User: A phenylalanine on one of the target's helices lies against the strands of my 91-residue minibinder. The target is an RNA polymerase sigma factor 70 region 4 type 2 domain-containing protein from Actinomycetota. How do the two fit together?

Target: MDQRSDAEVYRAHATELTRFATVLVGPDSAHDVVAEAVIRMIGSRVWTRADDRRALLFRAVLFEAHNLHRSAARRRVREEKAAVPVAVTVDHEPAPEVWQAVRGLSPQQRAVVFFAYWQDLDVTAIADLLGVSDGTVRRQLARARGRLREVLG

Starting binder: MLFKRIKIYVKNITFEEIEEIAEKLAEKLLEKFPDKKIVVFAADDENGMLLQLNIAQDEDDEELEKKLESEALDYLKKEGYEPLSVKSKSL

In silico complex, binder last:
């Protein structure tokens, strides 16, 4: 059982969560996505009983990223009300070339690429985290590599 | 908070096509259910190509699940695809 306080768990993962959000929604929205995801997850029943709070935070960011891109007005209101201290805000934005390359990928492809290359997770771990089959992860990696080759290529 | 998964298997569809459907369906569901936490994946397994709706809920809401399933099925049919079967379970 993770005995760290909620603030300690958040601080331990804030940099990697911000990087993930940046890959999903871009640098302008990344902090909003993380702040909202953290607030919702820490307040949830599943959080208090979780064996793997890091995985829950990544899932929360993924869910929030899908909801944020069409709700700019809602995002602004949540920013004004969500006072999450982002004490460790490090400039971990991907280089402009990398961001240009990944923005052509689907959100699912961006998530798979992030976990495979930035987090060095194997296919099974990615599949478990995303709730899909190993075959789906392998297929999405192959498609993402193909699209990246076209853009960079 | 509860995590649920709905798998909708689809006949005669390529992964590229179901990936496009997943992206468009996600946009449609966000517009219709803006306060719900829904992620739509293009996926496949030994039973074929599928749309997977992952849902985060505060409490069990079978009516929402049925509405989401119906929206996804209706969208697939509108786009000319034939759904085969639906499976759901808790994550």
């Amino acid at each position: 059982m993770d005995q760290r306080s909620d603030a300690e768990v958040y601080r331990a993962h804030a940099t990697e969560l911000t990087r993930f959000a940046t890959v999903l929604v871009g640098p302008d929205s990344a902090h909003d996505v993380v702040a909202e995801a953290v607030i919702r997850m820490i307040g949830s029943r599943v959080w208090t009983r979780a064996d793997d709070r890091r995985a829950l935070l990544f899932r929360a960011v993924l869910f929030e990223a899908h909801n944020l891109h069409r709700s700019a007005a809602r995002r602004r209101v949540r920013e004004e009300k969500a006072a999450v201290p982002v004490a460790v805000t490090v400039d971990h934005e991907p280089a402009p070339e990398v961001w240009q390359a990944v923005r052509g990928l689907s959100p699912q492809q961006r998530a798979v690429v992030f976990f495979a290359y930035w987090q060095d997770l194997d296919v099974t771990a990615i599949a478990d985290l995303l709730g899909v089959s190993d075959g789906t992860v392998r297929r999405q990696l192959a498609r993402a590599r193909g699209r990246l080759r076209e853009v960079l290529g | 908070m509860l995590f649920k998964r709905i798998k909708i298997y689809v006949k005669n569809i390529t992964f590229e096509e179901i990936e496009e459907i997943a992206e468009k369906l996600a946009e449609k569901l966000l517009e219709k259910f803006p306060d719900k936490k829904i992620v739509v994946f293009a996926a496949d397994d030994e039973n074929g190509m599928l749309l997977q709706l992952n849902i985060a809920q505060d409490e069990d809401d079978e009516e929402l699940e049925k509405k989401l399933e119906s929206e996804a099925l209706d969208y697939l049919k509108k786009e000319g695809y034939e759904p085969l079967s639906v499976k759901s379970k808790s994550l």

Model: That residue is the target's F63, surrounded by binder F3, K37, V39, N54 and A56. Elsewhere, the backbone of the binder's second strand hydrogen-bonds to target Q108, S133 and T136, while binder D44 and E19 form salt bridges with target R139 and R143, respectively.

Every structure and outcome here comes from a computed prediction of the interface, with nothing measured in a lab. Each candidate is built on and compared with the reference, the best design so far.

User: What happens with E16Q and P34D?

Model: Predicted affinity is about the same, so the start remains the reference. Position 16, in the first helix, only grazes target R143 with either side chain. Loop position 34 trades a faint contact with target R74 for faint ones with N67 and S71. Binder F3 leaves target V46 and binder E19 loses its hydrogen bond to target Q140, at no evident net cost.

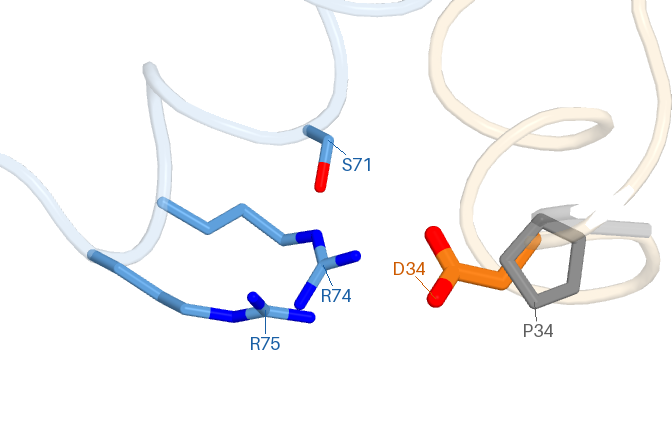
P34D is shown with the old side chain gray, the new one orange, and target S71, R74 and R75 blue. Dashes in these pictures mark polar contacts in a single prediction; a bond that most other predictions lack is treated as absent in the text.

User: And Q52N with I55P, in the third strand?

Model: The pair is predicted to weaken binding and is dropped. In the reference, Q52 hydrogen-bonds to the backbone of target G131, and I55 brushes target F63. The candidate cannot be placed reliably, so its contacts are unknown. Asparagine has less reach than glutamine, and proline tends to disrupt strands, so either edit could be responsible.

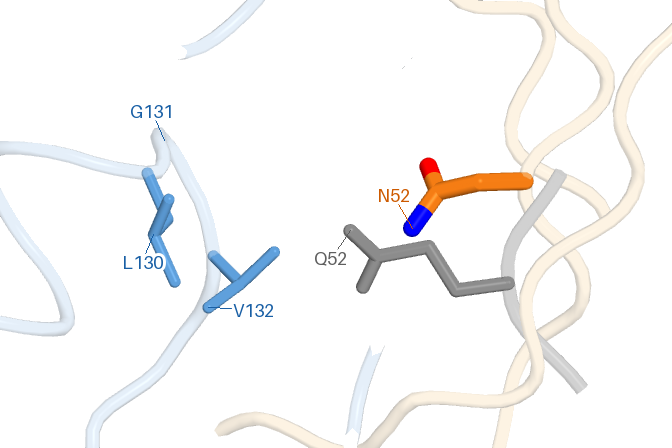
Q52N is shown beside target L130, G131 and V132.

User: What about Q52N with D44E?

Model: This candidate ranks lower and is set aside. D44, in the second strand, holds target S133 and T136 through its backbone, and T136 and R139 through its side chain. There is no dependable model of the edited complex. A longer acid might fit poorly there, but Q52N, shared with the previous candidate, could also explain the loss.

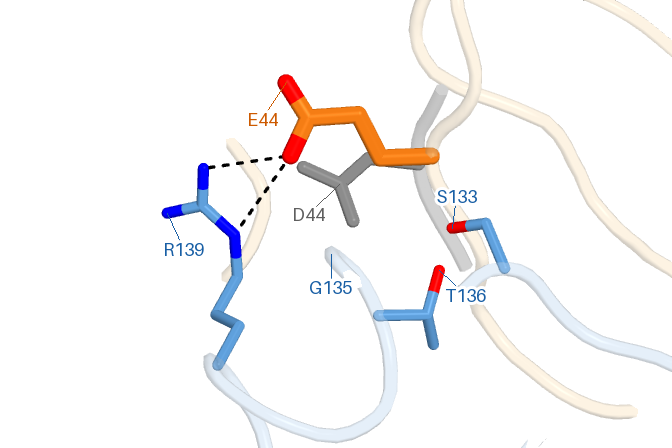
D44E appears with target S133, G135, T136 and R139.

User: What does A43G do alone?

Model: The ranking hardly moves, and alanine stays. Its methyl group, on the second strand, rests against target T136. Glycine keeps only a trace of that contact, and binder D44 loses its side-chain hydrogen bond to the same threonine. Neither interaction appears essential.

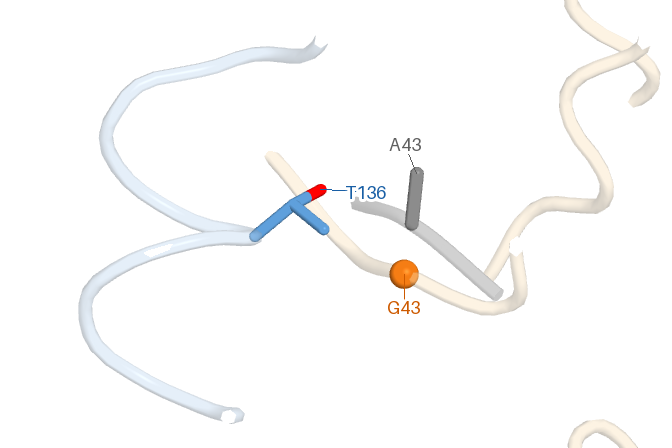
A43G is drawn next to target T136.

User: How do I38V and I55T fare?

Model: Expected affinity is essentially unchanged, so neither is kept. Both strand isoleucines only skim target F63. T55 still does, while V38 lies lightly against target H66, N67 and R70. Binder F3 shifts its packing from target V46 to R59. The edited positions seem peripheral enough to accept smaller branched side chains suited to strands.

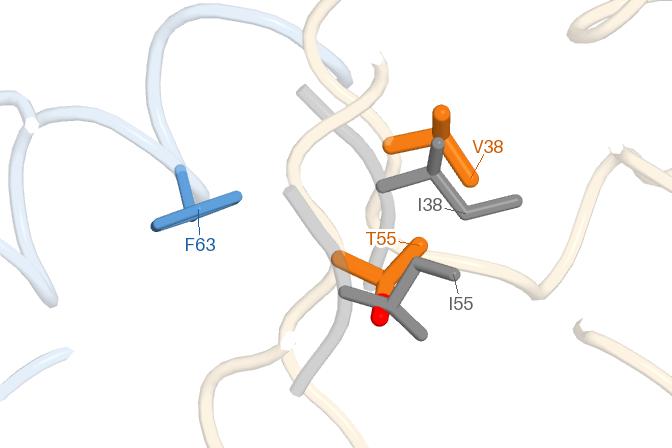
I38V and I55T are shown with target F63.

User: What about L50E and A56L, in the third strand?

Model: Predicted affinity increases greatly, and this candidate becomes the reference. Position 50 has no persistent target contact before or after. Position 56 lies against target F63 in both, and leucine offers the ring more nonpolar surface than alanine. That is a plausible source of the gain, though neither edit is tested alone. Binder R5 also settles against target G131, while binder F41 loses its packing with target V132.

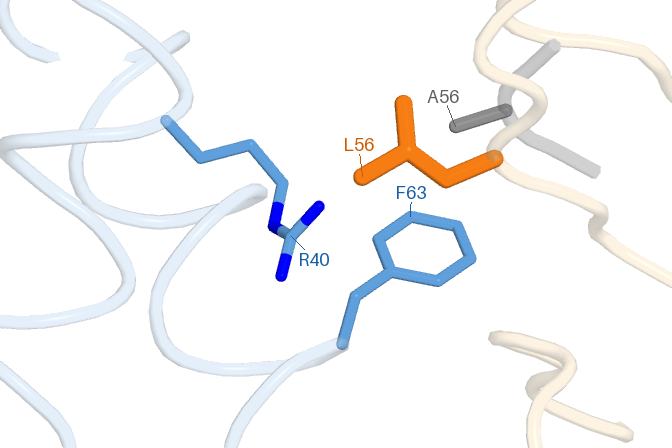
A56L is shown near target R40 and F63.

User: And L30A with D44E?

Model: They are expected to reduce affinity and are not carried forward. L30, in the first helix, lightly touches target H66, H69 and R70, whereas A30 rests on R70. E44 keeps the backbone hydrogen bonds and the salt bridge to target R139, but lacks aspartate's side-chain bonds to target T136 and its packing against R139. Binder V39 also loses target L62. Both candidates containing D44E rank lower, suggesting that aspartate fits better, although each includes another edit.

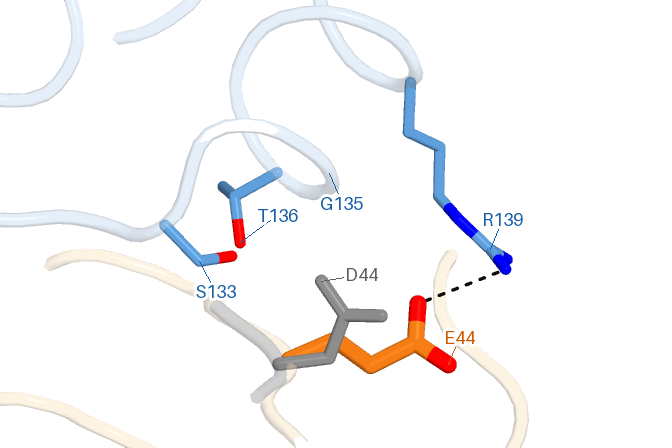
D44E is drawn among target S133, G135, T136 and R139.

User: What does E16Q do by itself?

Model: It ranks level with the reference, which stays. Glutamate and glutamine both lie against target R143, so the negative charge here seems to add little.

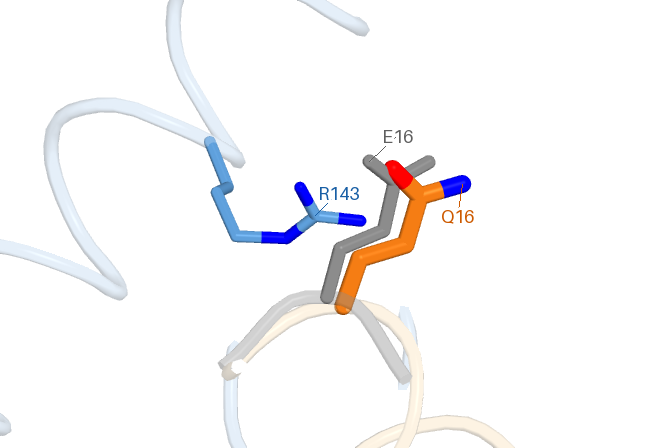
E16Q appears beside target R143.

User: How about F15L and Q52R?

Model: This is expected to be a much weaker binder and is discarded. In the reference, F15 extends from the first helix across target T136, R139, Q140 and R143, and Q52 bonds to the backbone of target G131. The candidate has no trustworthy bound arrangement. Leucine may not replace the broad aromatic face, and arginine adds length and charge at position 52, but their effects cannot be separated.

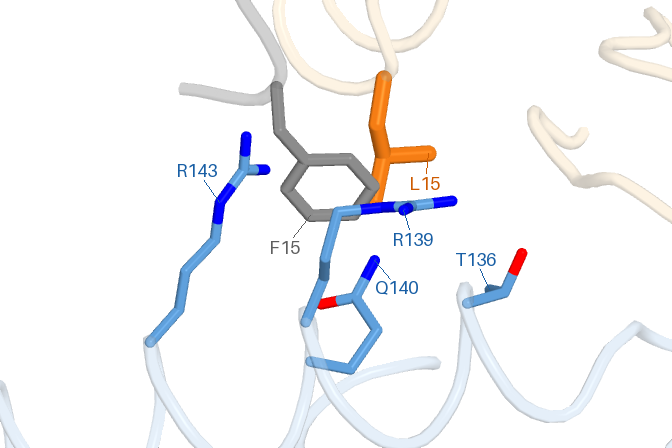
F15L is shown with target T136, R139, Q140 and R143.

User: What comes of K37R and A43L, in the second strand?

Model: Predicted affinity decreases sharply, so the reference stands. K37 lies against target F63 and forms a salt bridge with E64, close to the like charge of target R40. A43 nestles against target V132 and T136. The new contacts are too uncertain to read. Leucine could crowd a spot where alanine and glycine both fit, or arginine could sit poorly beside target R40.

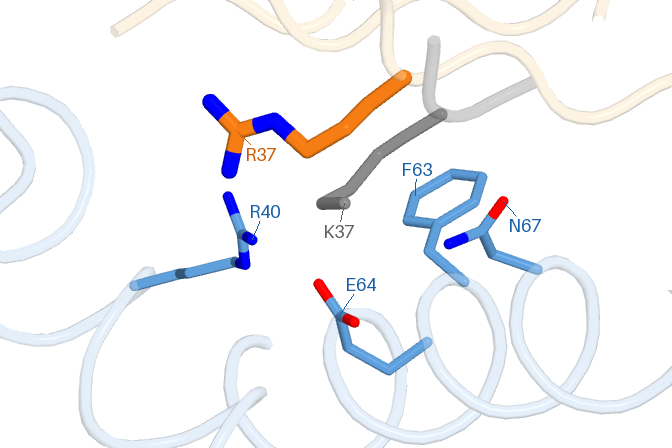
K37R is drawn with target R40, F63, E64 and N67.

User: And E23D with L56F?

Model: The candidate ranks far lower, and neither edit is kept. E23, in the first helix, leans on target S106, and L56 on target F63, but the edited binder finds no reliable placement. A rigid ring may be too bulky for a space that accepts alanine or leucine. Shortening the acid at position 23 could contribute too.

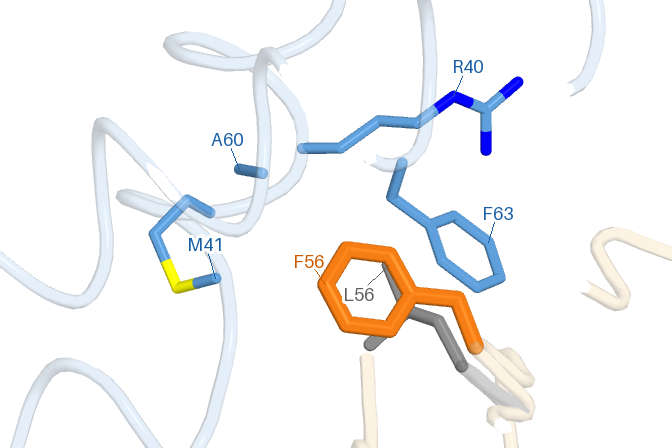
L56F is shown among target R40, M41, A60 and F63.

User: What does E19D do?

Model: It is predicted to strengthen binding and joins the reference. Both acids, on the first helix, hydrogen-bond to target Q109 and Q140 and pair with target R143, so the local contacts do not explain the gain. Elsewhere, binder R5 gains a hydrogen bond to the backbone of target L130, and binder L30 closes on target H66. Perhaps the shorter side chain lets the whole binder seat more snugly.

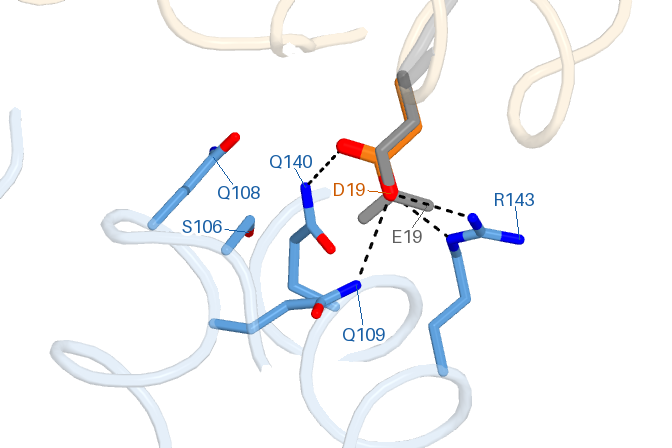
E19D appears with target S106, Q108, Q109, Q140 and R143.

User: And A42L, in the second strand?

Model: It is expected to reduce affinity severely, so alanine stays. The backbone hydrogen bond from position 42 to target Q108 survives. However, binder D19 loses its hydrogen bonds to target Q109 and Q140, and binder F15 loses target T136. The added bulk probably disturbs how the first helix meets the target, showing how an edit can keep its own contact while costing others theirs.

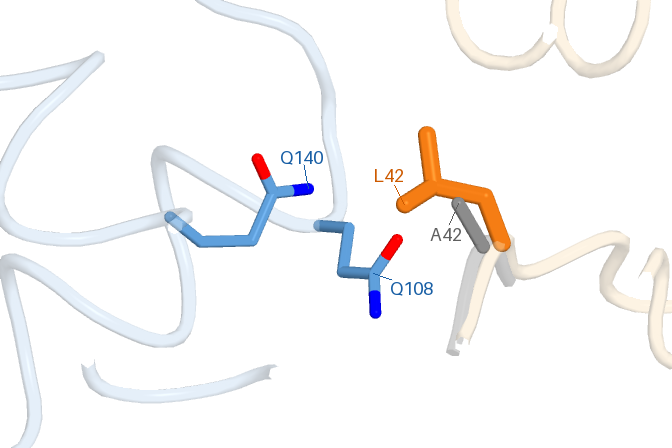
A42L is drawn beside target Q108 and Q140.

User: How do L2E and Q52L fare?

Model: This candidate is expected to be a stronger binder and becomes the reference. In the first strand, L2 only grazes target V46, whereas E2 forms a salt bridge with target R45. Q52 by now merely brushes target G131 and V132, as does L52, so there is no steady hydrogen bond to lose. The new charge pair is a likely explanation, but a contribution from leucine cannot be excluded.

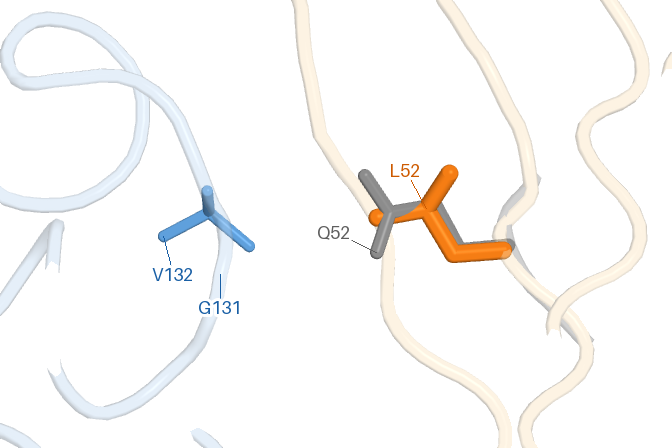
Q52L is shown next to target G131 and V132.

User: What about K7I and Y81F?

Model: Predicted binding stays much the same, and neither is adopted. Position 7 in the first strand and loop position 81 make no lasting target contact in either form. Binder V39 regains target L62, without a clear benefit.

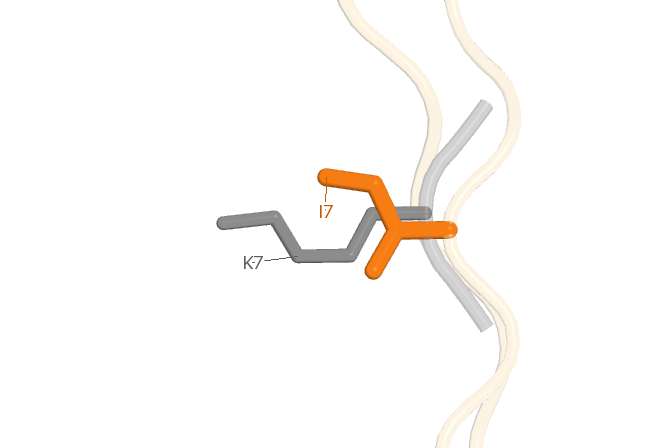
K7I is shown with no target residue near enough to draw.

User: And K78E with Y81F?

Model: The candidate ranks about even, leaving the reference in place. Position 78, in the second helix, has no stable contact with the target before or after, and neither does position 81. That is probably why even a charge reversal makes little difference.

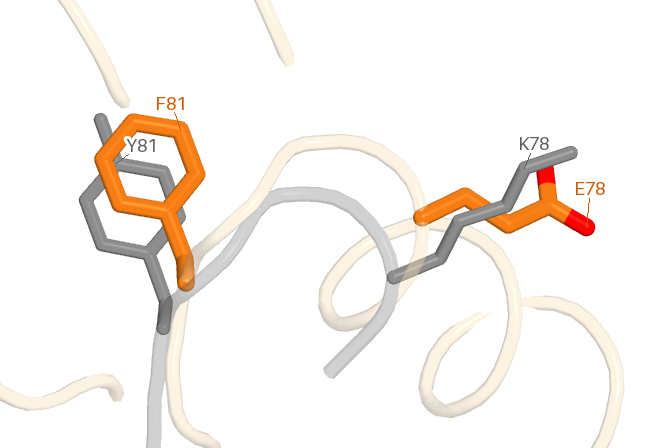
K78E and Y81F are shown with no target residue within drawing range.

User: Which design ranks highest overall?

Model: The one carrying L2E, E19D, L50E, Q52L and A56L. Its predicted affinity is far above that of the start, and its interface is modelled with confidence.

Final binder: MEFKRIKIYVKNITFEEIDEIAEKLAEKLLEKFPDKKIVVFAADDENGMELLLNILQDEDDEELEKKLESEALDYLKKEGYEPLSVKSKSL

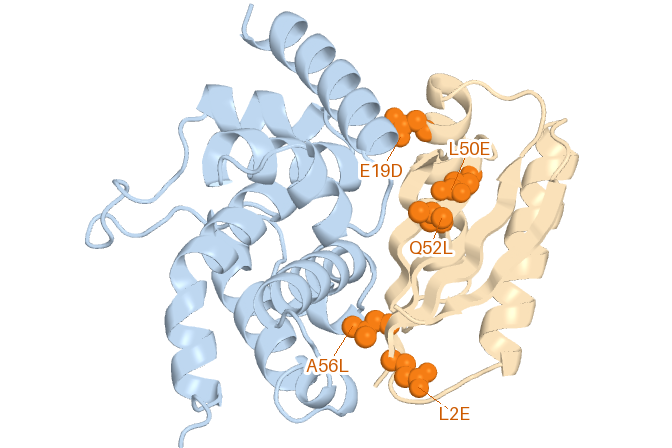
The final complex has the target in pale blue and the binder in pale orange, with side chains that differ from the start as orange spheres.

User: What does this target want from a binder?

Model: The predictions favor nonpolar cover for target F63, supplied by binder F3, V39 and a medium-sized L56, with N54 alongside. Binder F41 adds packing against target L62, Q108 and L130, while the backbone at binder positions 42 and 44 provides hydrogen bonds. Around target R139 and R143, they favor an aromatic ring at binder position 15 and short acids at 19 and 44, with the clearest evidence for D19. Binder E2 and K37 complement the charges of target R45 and E64.

They argue most directly against bulk at binder position 42. Leucine at 15 or 43, phenylalanine at 56, proline at 55, glutamate at 44, and asparagine or arginine at 52 are also suspect, though each appears only with a second edit. The edits at binder positions 7, 78 and 81, away from the interface, offer no predicted gain.